# Reading a nanobody interface on Gar1, one edit at a time

Target, the H/ACA RNA-protein complex component Gar1 from Methanomicrobiales: MKVIGRINAICGRRLMIVRCDAAQLPKLYSIVVDQRMHPVGKIMDLFGNVSKPYATVLCQDQCTSQPGEKVFAR

Starting binder, a nanobody (VHH): EVQLVESGGGLVQPGGSLTLSCAASGSNYIIEIMAWYRQAPGKKRELVAGIFREGSAKYMDSVKGRFTISRDNAKNSVYLQMNSLRAEDTAVYYCAAIARRDTFYQYWGQGTLVTVSS

This is the structural model for those sequences.
Amino acid sequence: MKVIGRINAICGRRLMIVRCDAAQLPKLYSIVVDQRMHPVGKIMDLFGNVSKPYATVLCQDQCTSQPGEKVFAR
Amino acid sequence: EVQLVESGGGLVQPGGSLTLSCAASGSNYIIEIMAWYRQAPGKKRELVAGIFREGSAKYMDSVKGRFTISRDNAKNSVYLQMNSLRAEDTAVYYCAAIARRDTFYQYWGQGTLVTVSS
């Protein structure tokens, strides 16, 4: 398990944008968990530059995480 | 629905060992994460160790080097080998699983008591 990045923004109620590390990109539809390994959501999209990518994460119901928090995936 | 059944708890002396087991049943869904949490009296439930389907694991600092989590994906089972047990490890241990469906669902077992005492 590895840090995929930190939450950059919450969009609406159910989407969050995660700033990722280009060396540790998650796979589409991978589960995203918090530091206590509770489910946050799943990766729906990857976008941005090859060297500075972002992920869109769809939260299970509504996003309860805050910008700046670390999130983790396989 | 996914049902989790823990086993292996009991009374053990300090320095002793126990193996906890947890089997998931009742679902054809892929179980992405299996984990052990514990709750001691008067404390919040805390992650002890968790393991992804591909085998990568996370441990809380106080158990690193003493506890080992493993899983058998064919049996949808997770194990916690607890060595060098201390009084501080006394707690109810809960198995948890995160299953992939239309989204992710987390399921909990009933808990198994581990008591470390002279």
């Amino acid at each position: 398990m590895k840090v995929i990045g930190r939450i950059n923004a919450i969009c609406g109620r159910r989407l969050m944008i995660v700033r990722c590390d280009a060396a540790q990109l998650p796979k589409l539809y991978s589960i995203v968990v918090d530091q206590r390994m509770h489910p946050v959501g799943k990766i729906m999209d990857l976008f941005g530059n090859v060297s500075k990518p972002y992920a869109t994460v769809l939260c299970q119901d509504q996003c309860t995480s805050q910008p700046g928090e670390k999130v983790f995936a396989r | 629905e996914v049902q989790l059944v823990e086993s292996g708890g009991g009374l053990v002396q300090p320095g002793g060992s126990l193996t906890l087991s947890c089997a998931a049943s009742g679902s054809n869904y892929i179980i992405e994460i299996m984990a052990w949490y514990r709750q001691a009296p008067g404390k919040k439930r805390e992650l002890v160790a968790g393991i992804f389907r591909e085998g990568s694991a996370k441990y809380m600092d106080s158990v690193k080097g003493r506890f080992t989590i493993s899983r058998d994906n064919a049996k949808n089972s997770v194990y916690l080998q607890m060595n060098s047990l201390r009084a501080e490890d006394t707690a109810v241990y809960y198995c948890a699983a995160i299953a992939r469906r239309d989204t992710f669902y987390q399921y909990w077992g009933q808990g198994t008591l581990v008591t470390v005492s002279s």

The site on Gar1 combines strand residues (Met1, Tyr29, Ser30, Ile31, Val33, Gly41, Lys42, Leu58, Ala73 and Arg74) with loop residues (Arg14, Gln35, Arg36, Met37, His38, Pro39 and Gln60). Numbering is sequential along each chain and follows no antibody scheme.

All structures and outcomes here are computational predictions, and none comes from an assay. Each step makes an edit to the reference, meaning the best binder so far, and is judged against it.

## Step 1: Arg100→His

Q: What happens when histidine replaces Arg100 in the binder's CDR3?

A: The modelled interface holds about level, so the starting design stays the reference. Arg100 hydrogen-bonds to the backbone of target Tyr29, whereas His100 bonds to target Lys42. One polar contact may simply compensate for the other.

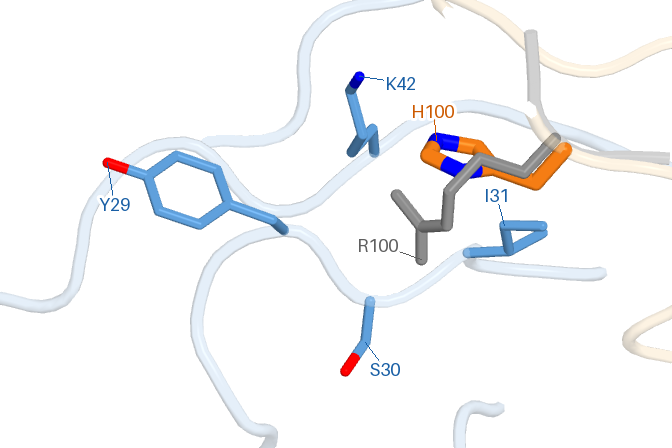
Arg100→His, with the old side chain in gray, the new one in orange, and target Tyr29, Ser30, Ile31 and Lys42 in blue. Only one of the repeated predictions is pictured each time, with dashes for its possible hydrogen bonds; only those that persist from model to model count as bonds in the text.

## Step 2: Ile33→Trp

Q: How does the design fare with tryptophan at position 33 of CDR1?

A: The modelled interface deteriorates. Binder Ile33 rests against the hydrophobic side chains of target Ile31 and Met37, while the tryptophan variant cannot be placed reliably. Its double ring is probably too large for this space.

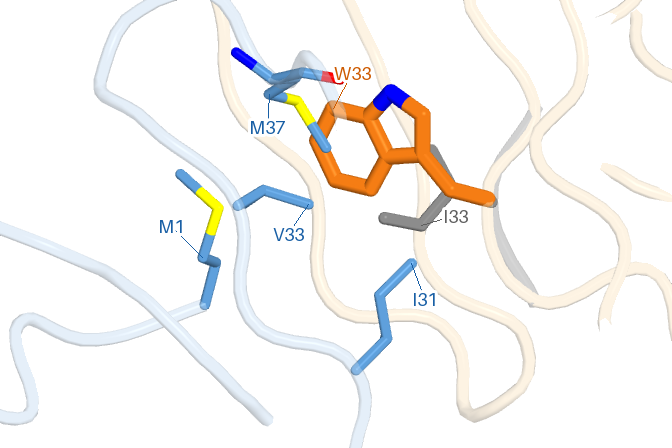
Ile33→Trp laid onto the reference pose, with target Met1, Ile31, Val33 and Met37.

## Step 3: Lys58→Leu

Q: Lys58 in CDR2 becomes leucine. What follows?

A: The edit makes the modelled interface deteriorate. Lys58 lies against target Met1 and Met37, but with leucine no dependable binding arrangement emerges. Lysine offers a long, flexible hydrocarbon stem with a charged tip, which a shorter, branched side chain may be unable to mimic.

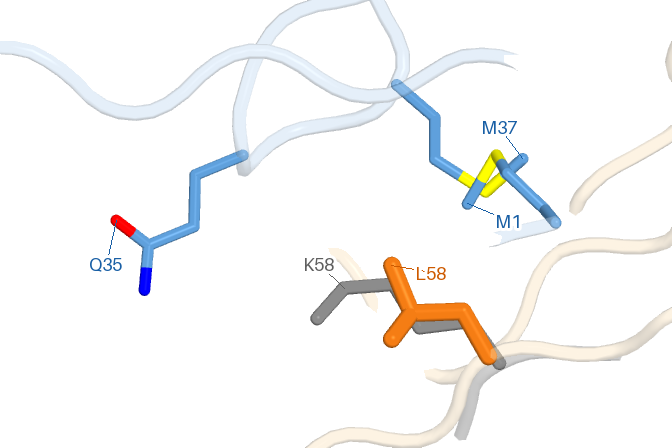
Lys58→Leu beside target Met1, Gln35 and Met37.

## Step 4: Ile98→Arg

Q: What is the effect of arginine in place of Ile98 in CDR3?

A: With arginine, the modelled interface deteriorates. Ile98 meets target Ile31 and Pro39, and after the edit the binder's position is uncertain. A long, charged side chain is probably a poor partner for this nonpolar patch.

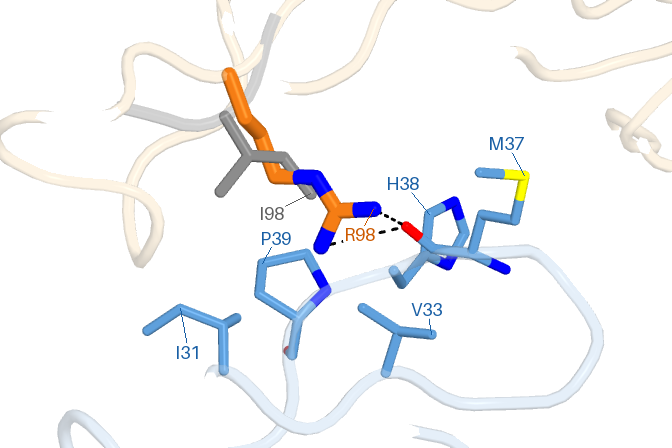
Ile98→Arg with target Ile31, Val33, Met37, His38 and Pro39.

## Step 5: Ile33→Val

Q: How does valine compare with isoleucine at position 33 of CDR1?

A: The modelled interface improves, and this variant becomes the reference. Valine, one carbon smaller, keeps the contact with target Ile31 and gives up target Met37. Elsewhere, binder Phe52 now reaches the target's own Val33, while binder Ser56 loses its hydrogen bond to the backbone of target Met1. The smaller side chain may let its neighbours settle more comfortably on the hydrophobic surface.

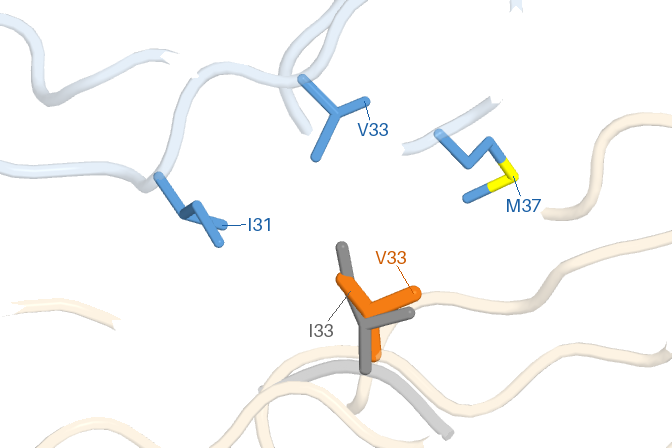
The binder's Ile33→Val edit, with target Ile31, Val33 and Met37.

## Step 6: Gln106→Leu

Q: With binder Val33 carried forward, what does leucine do at position 106 of CDR3?

A: The modelled interface deteriorates sharply. In the reference, Gln106 hydrogen-bonds to target His38 and leans on target Pro39; the leucine variant has no trustworthy placement. Leucine is similar in size but its side chain cannot hydrogen-bond, which suggests that the amide matters.

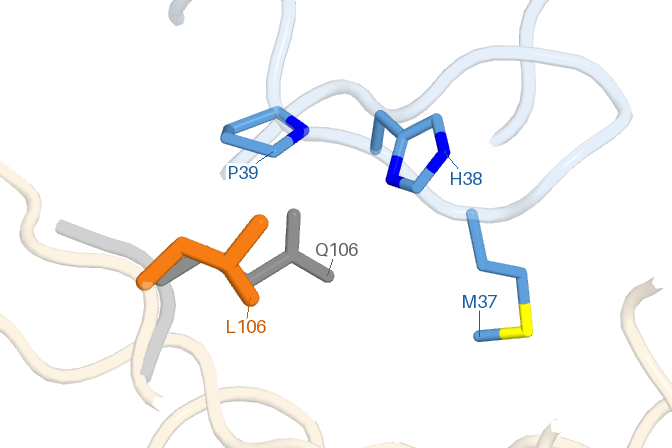
Gln106→Leu superimposed on the reference pose, with target Met37, His38 and Pro39.

## Step 7: Gly50→Tyr

Q: Gly50 in CDR2 becomes tyrosine. How does the interface respond?

A: It deteriorates greatly in the model. Gly50 only grazes target Met37, and with tyrosine the binder finds no clear position. Glycine's lack of a side chain may be what leaves room for that methionine.

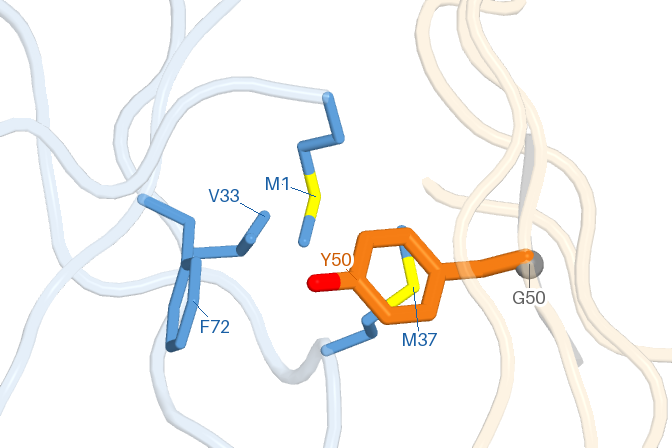
Gly50→Tyr laid onto the reference pose, with target Met1, Val33, Met37 and Phe72.

## Step 8: Glu32→Tyr

Q: What comes of exchanging Glu32 in CDR1 for tyrosine?

A: A large deterioration of the modelled interface follows. Glu32 touches target Ile31, while the variant's geometry is too uncertain to interpret. Tyrosine might seem a natural partner for isoleucine, so the old contact does not explain the result.

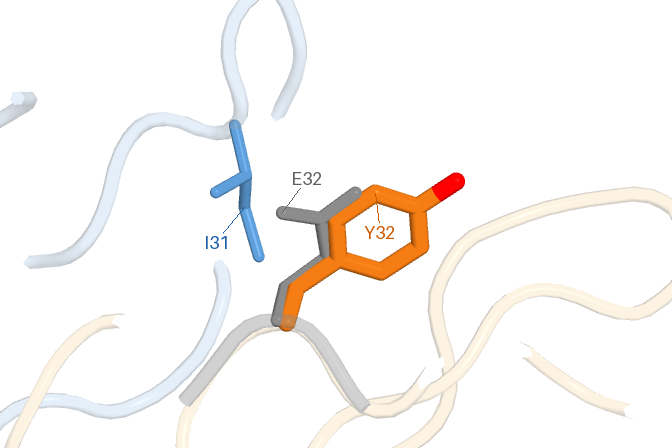
Glu32→Tyr next to target Ile31.

## Step 9: Phe52→Tyr

Q: What happens when Phe52 in CDR2 gains a hydroxyl group and becomes tyrosine?

A: The modelled interface deteriorates steeply. Phe52 nestles among target Ile31, Val33, Met37, Ala73 and Arg74, but the tyrosine variant yields no convincing complex. In these largely nonpolar surroundings, the hydroxyl may lack either room or a hydrogen-bond partner.

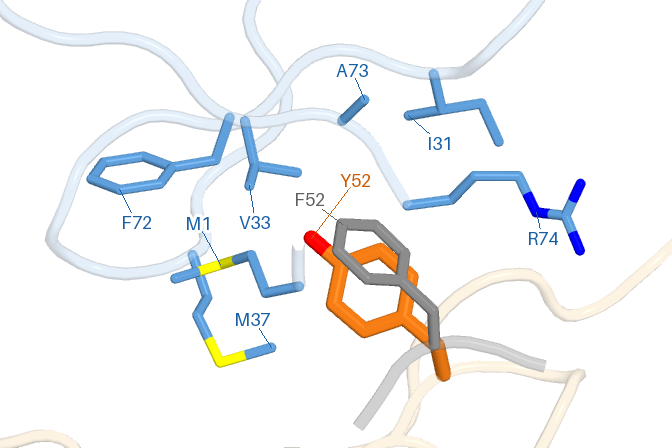
Phe52→Tyr among target Met1, Ile31, Val33, Met37, Phe72, Ala73 and Arg74.

## Step 10: Lys58→Met

Q: How does methionine fare in place of Lys58 in CDR2?

A: The modelled interface deteriorates. In this reference, Lys58 contacts target Gln35, Met37 and Phe72. Methionine keeps Met37 and Phe72 but loses Gln35, and the backbone hydrogen bond from binder Arg45 to target Arg36 also disappears. Methionine seems to imitate lysine's stem without replacing its charged tip.

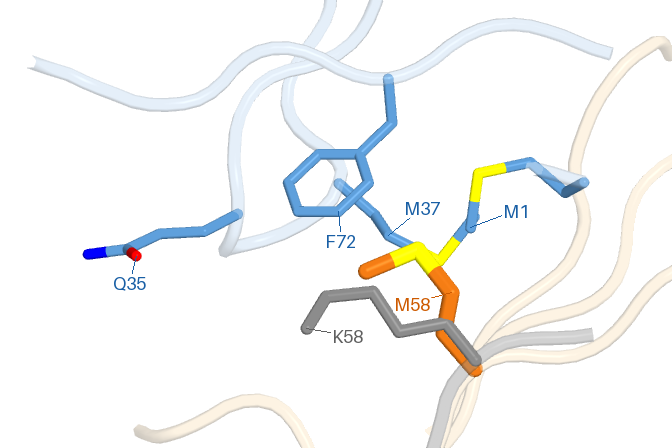
Lys58→Met with target Met1, Gln35, Met37 and Phe72.

## Step 11: Gly50→Met

Q: What does methionine do at position 50 of CDR2?

A: It makes the modelled interface deteriorate severely. Glycine's light brush with target Met37 gives way to a complex with no settled arrangement. Since a flexible chain fares badly here, as does a rigid ring, lack of space is the likely cause.

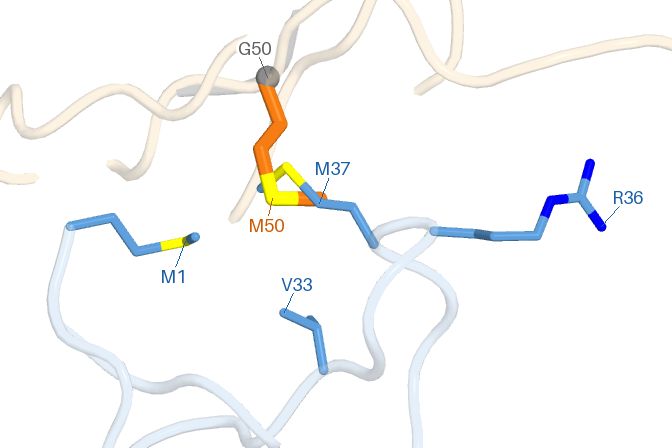
Gly50→Met overlaid on the reference pose, with target Met1, Val33, Arg36 and Met37.

## Step 12: Lys58→Asp

Q: Lys58 in CDR2 becomes aspartate. What is the result?

A: The modelled interface deteriorates by a wide margin. Where lysine lies along target Gln35, Met37 and Phe72, aspartate leaves the binder without a reliable placement. Short and negatively charged, it lacks both lysine's positive tip and the nonpolar surface that leucine and methionine retain, which may explain the larger loss.

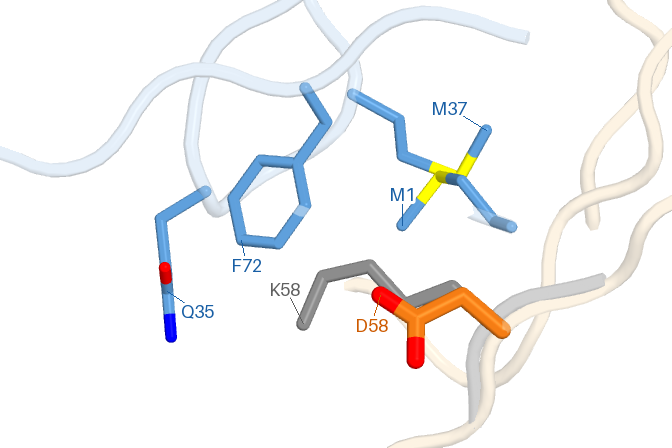
Lys58→Asp laid onto the reference pose, with target Met1, Gln35, Met37 and Phe72.

## Step 13: Ile98→Ser

Q: How does the design respond to serine at position 98 of CDR3?

A: Its modelled interface deteriorates sharply. Ile98 covers target Ile31 and Pro39, whereas the serine variant cannot be positioned with confidence. Together with the arginine result, this suggests that the patch needs a hydrophobic partner.

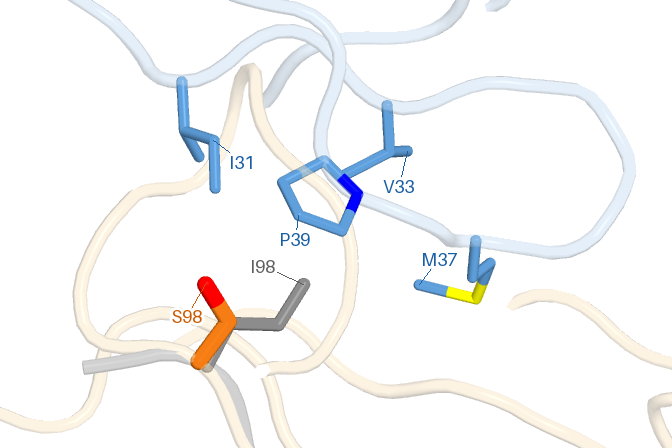
Ile98→Ser superimposed on the reference pose, with target Ile31, Val33, Met37 and Pro39.

## Step 14: Phe104→Leu

Q: What follows when leucine replaces Phe104 in CDR3?

A: The modelled interface deteriorates. Phe104 sits against target Ile31, Gly41, Lys42 and Gln60, and its backbone hydrogen-bonds to Gln60. Leucine keeps Ile31 and Gly41 and adds target Pro39, but loses Lys42 and Gln60, perhaps because it lacks the ring's reach.

Elsewhere, binder Glu54 gains a salt bridge with target Arg74. However, binder Arg45 loses its backbone hydrogen bond to target Arg36, and binder Ile98 parts from target Ile31.

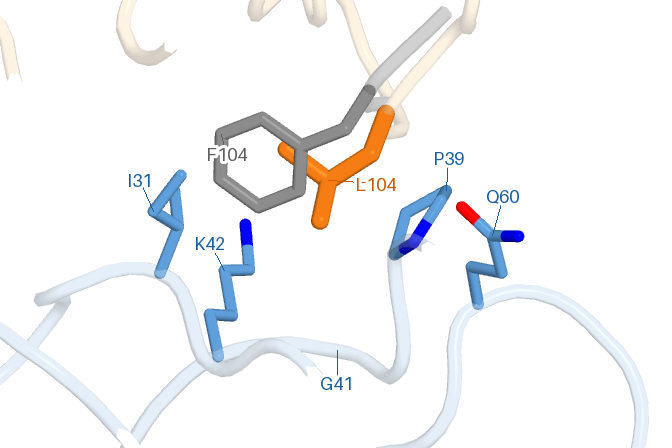
Phe104→Leu with target Ile31, Pro39, Gly41, Lys42 and Gln60.

## Step 15: Phe104→Lys

Q: What is the effect of lysine at the same CDR3 position?

A: Here the modelled interface deteriorates greatly. Phenylalanine spans the surface from target Ile31 to Gln60, but lysine gives no credible binding geometry. Its positive charge would probably be unwelcome near the target's nonpolar Ile31 and positive Lys42.

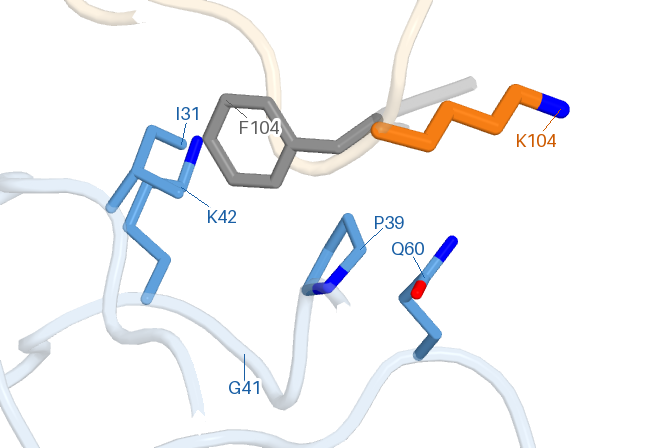
Phe104→Lys beside target Ile31, Pro39, Gly41, Lys42 and Gln60.

## Step 16: Phe104→Ile

Q: How does isoleucine compare with Phe104 in CDR3?

A: With isoleucine, the modelled interface deteriorates. Like leucine, it touches target Ile31, Pro39 and Gly41 while losing Lys42 and Gln60. Binder Ser56 regains its hydrogen bond to the backbone of target Met1, and binder Arg100 meets target Ile31, but these gains apparently do not make up for the missing ring.

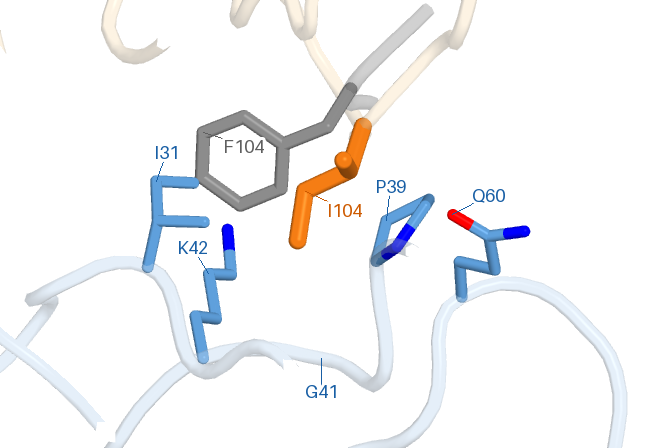
Phe104→Ile near target Ile31, Pro39, Gly41, Lys42 and Gln60.

## Step 17: Phe104→Tyr

Q: Phe104 in CDR3 becomes tyrosine. How does the design fare?

A: The modelled interface deteriorates severely. Phenylalanine fits against target Ile31, Gly41, Lys42 and Gln60, yet the tyrosine variant has no dependable position. An aromatic ring alone is evidently not enough: the hydroxyl may crowd the target or be buried without a partner.

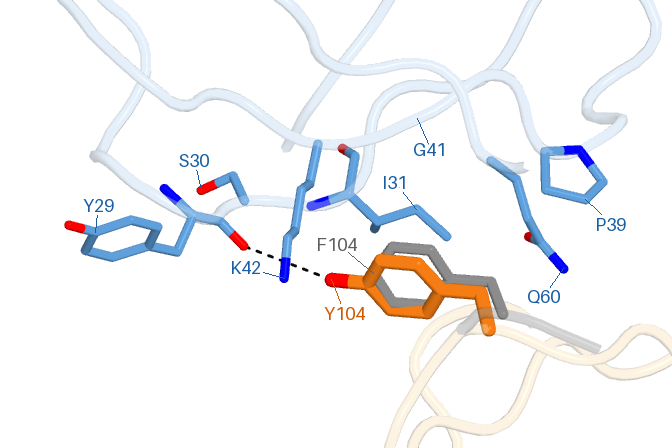
Phe104→Tyr with target Tyr29, Ser30, Ile31, Pro39, Gly41, Lys42 and Gln60.

## Step 18: Val33→Leu

Q: What happens when the binder's Val33, in CDR1, becomes leucine?

A: The edit makes the modelled interface deteriorate. Valine contacts target Ile31, whereas leucine contacts target Met37. Binder Ser56 recovers its bond to the backbone of target Met1, but binder Glu32, Arg45 and Lys58 lose their respective contacts with target Ile31, Arg36 and Gln35. As with isoleucine and tryptophan, extra bulk here seems to disturb the fit.

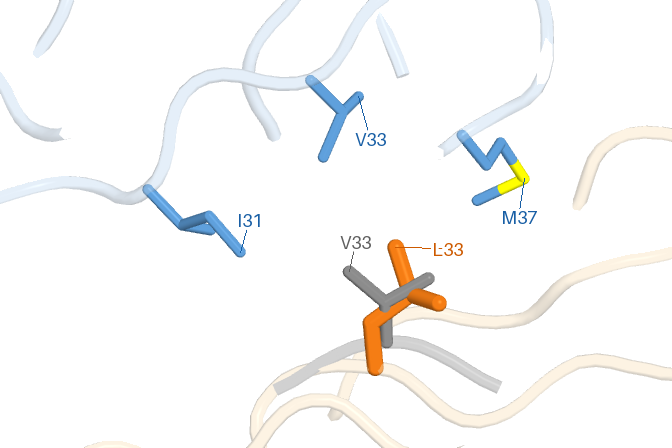
The binder's Val33→Leu edit, with target Ile31, Val33 and Met37.

## Step 19: Ala57→Met

Q: What does methionine do in place of Ala57 in CDR2?

A: The modelled interface improves greatly, and this variant becomes the reference. Ala57 has no consistent contact with the target, and Met57 only skims target Met1, so direct contact hardly explains the gain.

Elsewhere, binder Ser56 meets target Arg74, the backbone of binder Asp102 hydrogen-bonds to target Lys42, and binder Phe104 gains target Ser30 while leaving Gly41. Binder Phe52 and Lys58 lose target Val33 and Gln35, respectively. The edit may act indirectly, by changing how the loops sit.

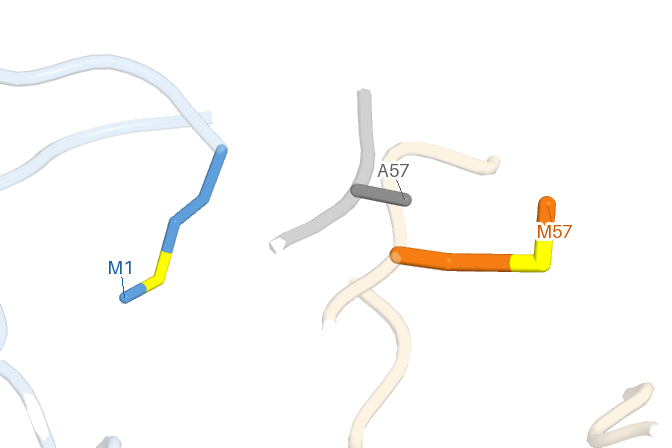
Ala57→Met beside target Met1.

## The resulting design

The best design overall carries Ile33→Val + Ala57→Met. Its modelled interface is much improved over the start and is predicted with moderate confidence.

Final sequence: EVQLVESGGGLVQPGGSLTLSCAASGSNYIIEVMAWYRQAPGKKRELVAGIFREGSMKYMDSVKGRFTISRDNAKNSVYLQMNSLRAEDTAVYYCAAIARRDTFYQYWGQGTLVTVSS

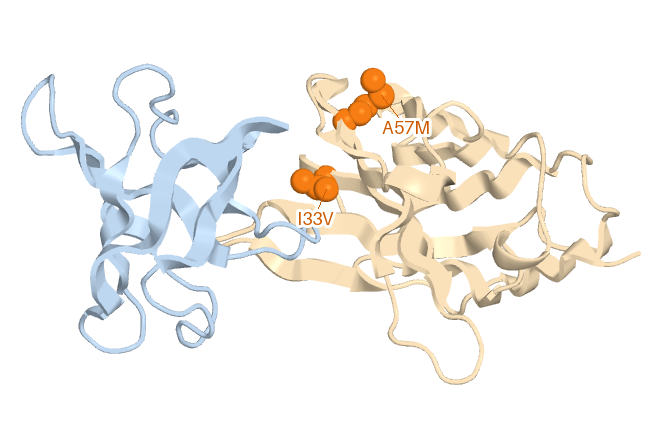
The whole final complex, with the target in pale blue, the binder in pale orange, and the side chains from Ile33→Val + Ala57→Met as orange spheres.

## What this target wants from a binder

The predictions favor closely fitted hydrophobic side chains around target Ile31, Met37 and Pro39. On the binder, that means phenylalanine at 52 and 104 and isoleucine at 98. They also favor glutamine at 106, whose amide can bond to target His38, and a long, positively charged lysine at 58. Binder framework residues Tyr37, Arg45, Leu47 and Trp108 hold the target's loop from Arg36 to His38, although no step tests them.

Small residues are preferred at binder positions 33 and 50, with valine and glycine the best of those tried. Methionine is favored over alanine at 57, and glutamate over tyrosine at 32, for reasons the contacts leave unclear. Position 100 accepts arginine or histidine about equally.

The predictions argue against added bulk at 33 or 50, polar or charged side chains at 98, and leucine at 106. They also disfavor neutral or acidic replacements at 58, aliphatic side chains or lysine at 104, and even the seemingly modest change from phenylalanine to tyrosine at 52 or 104.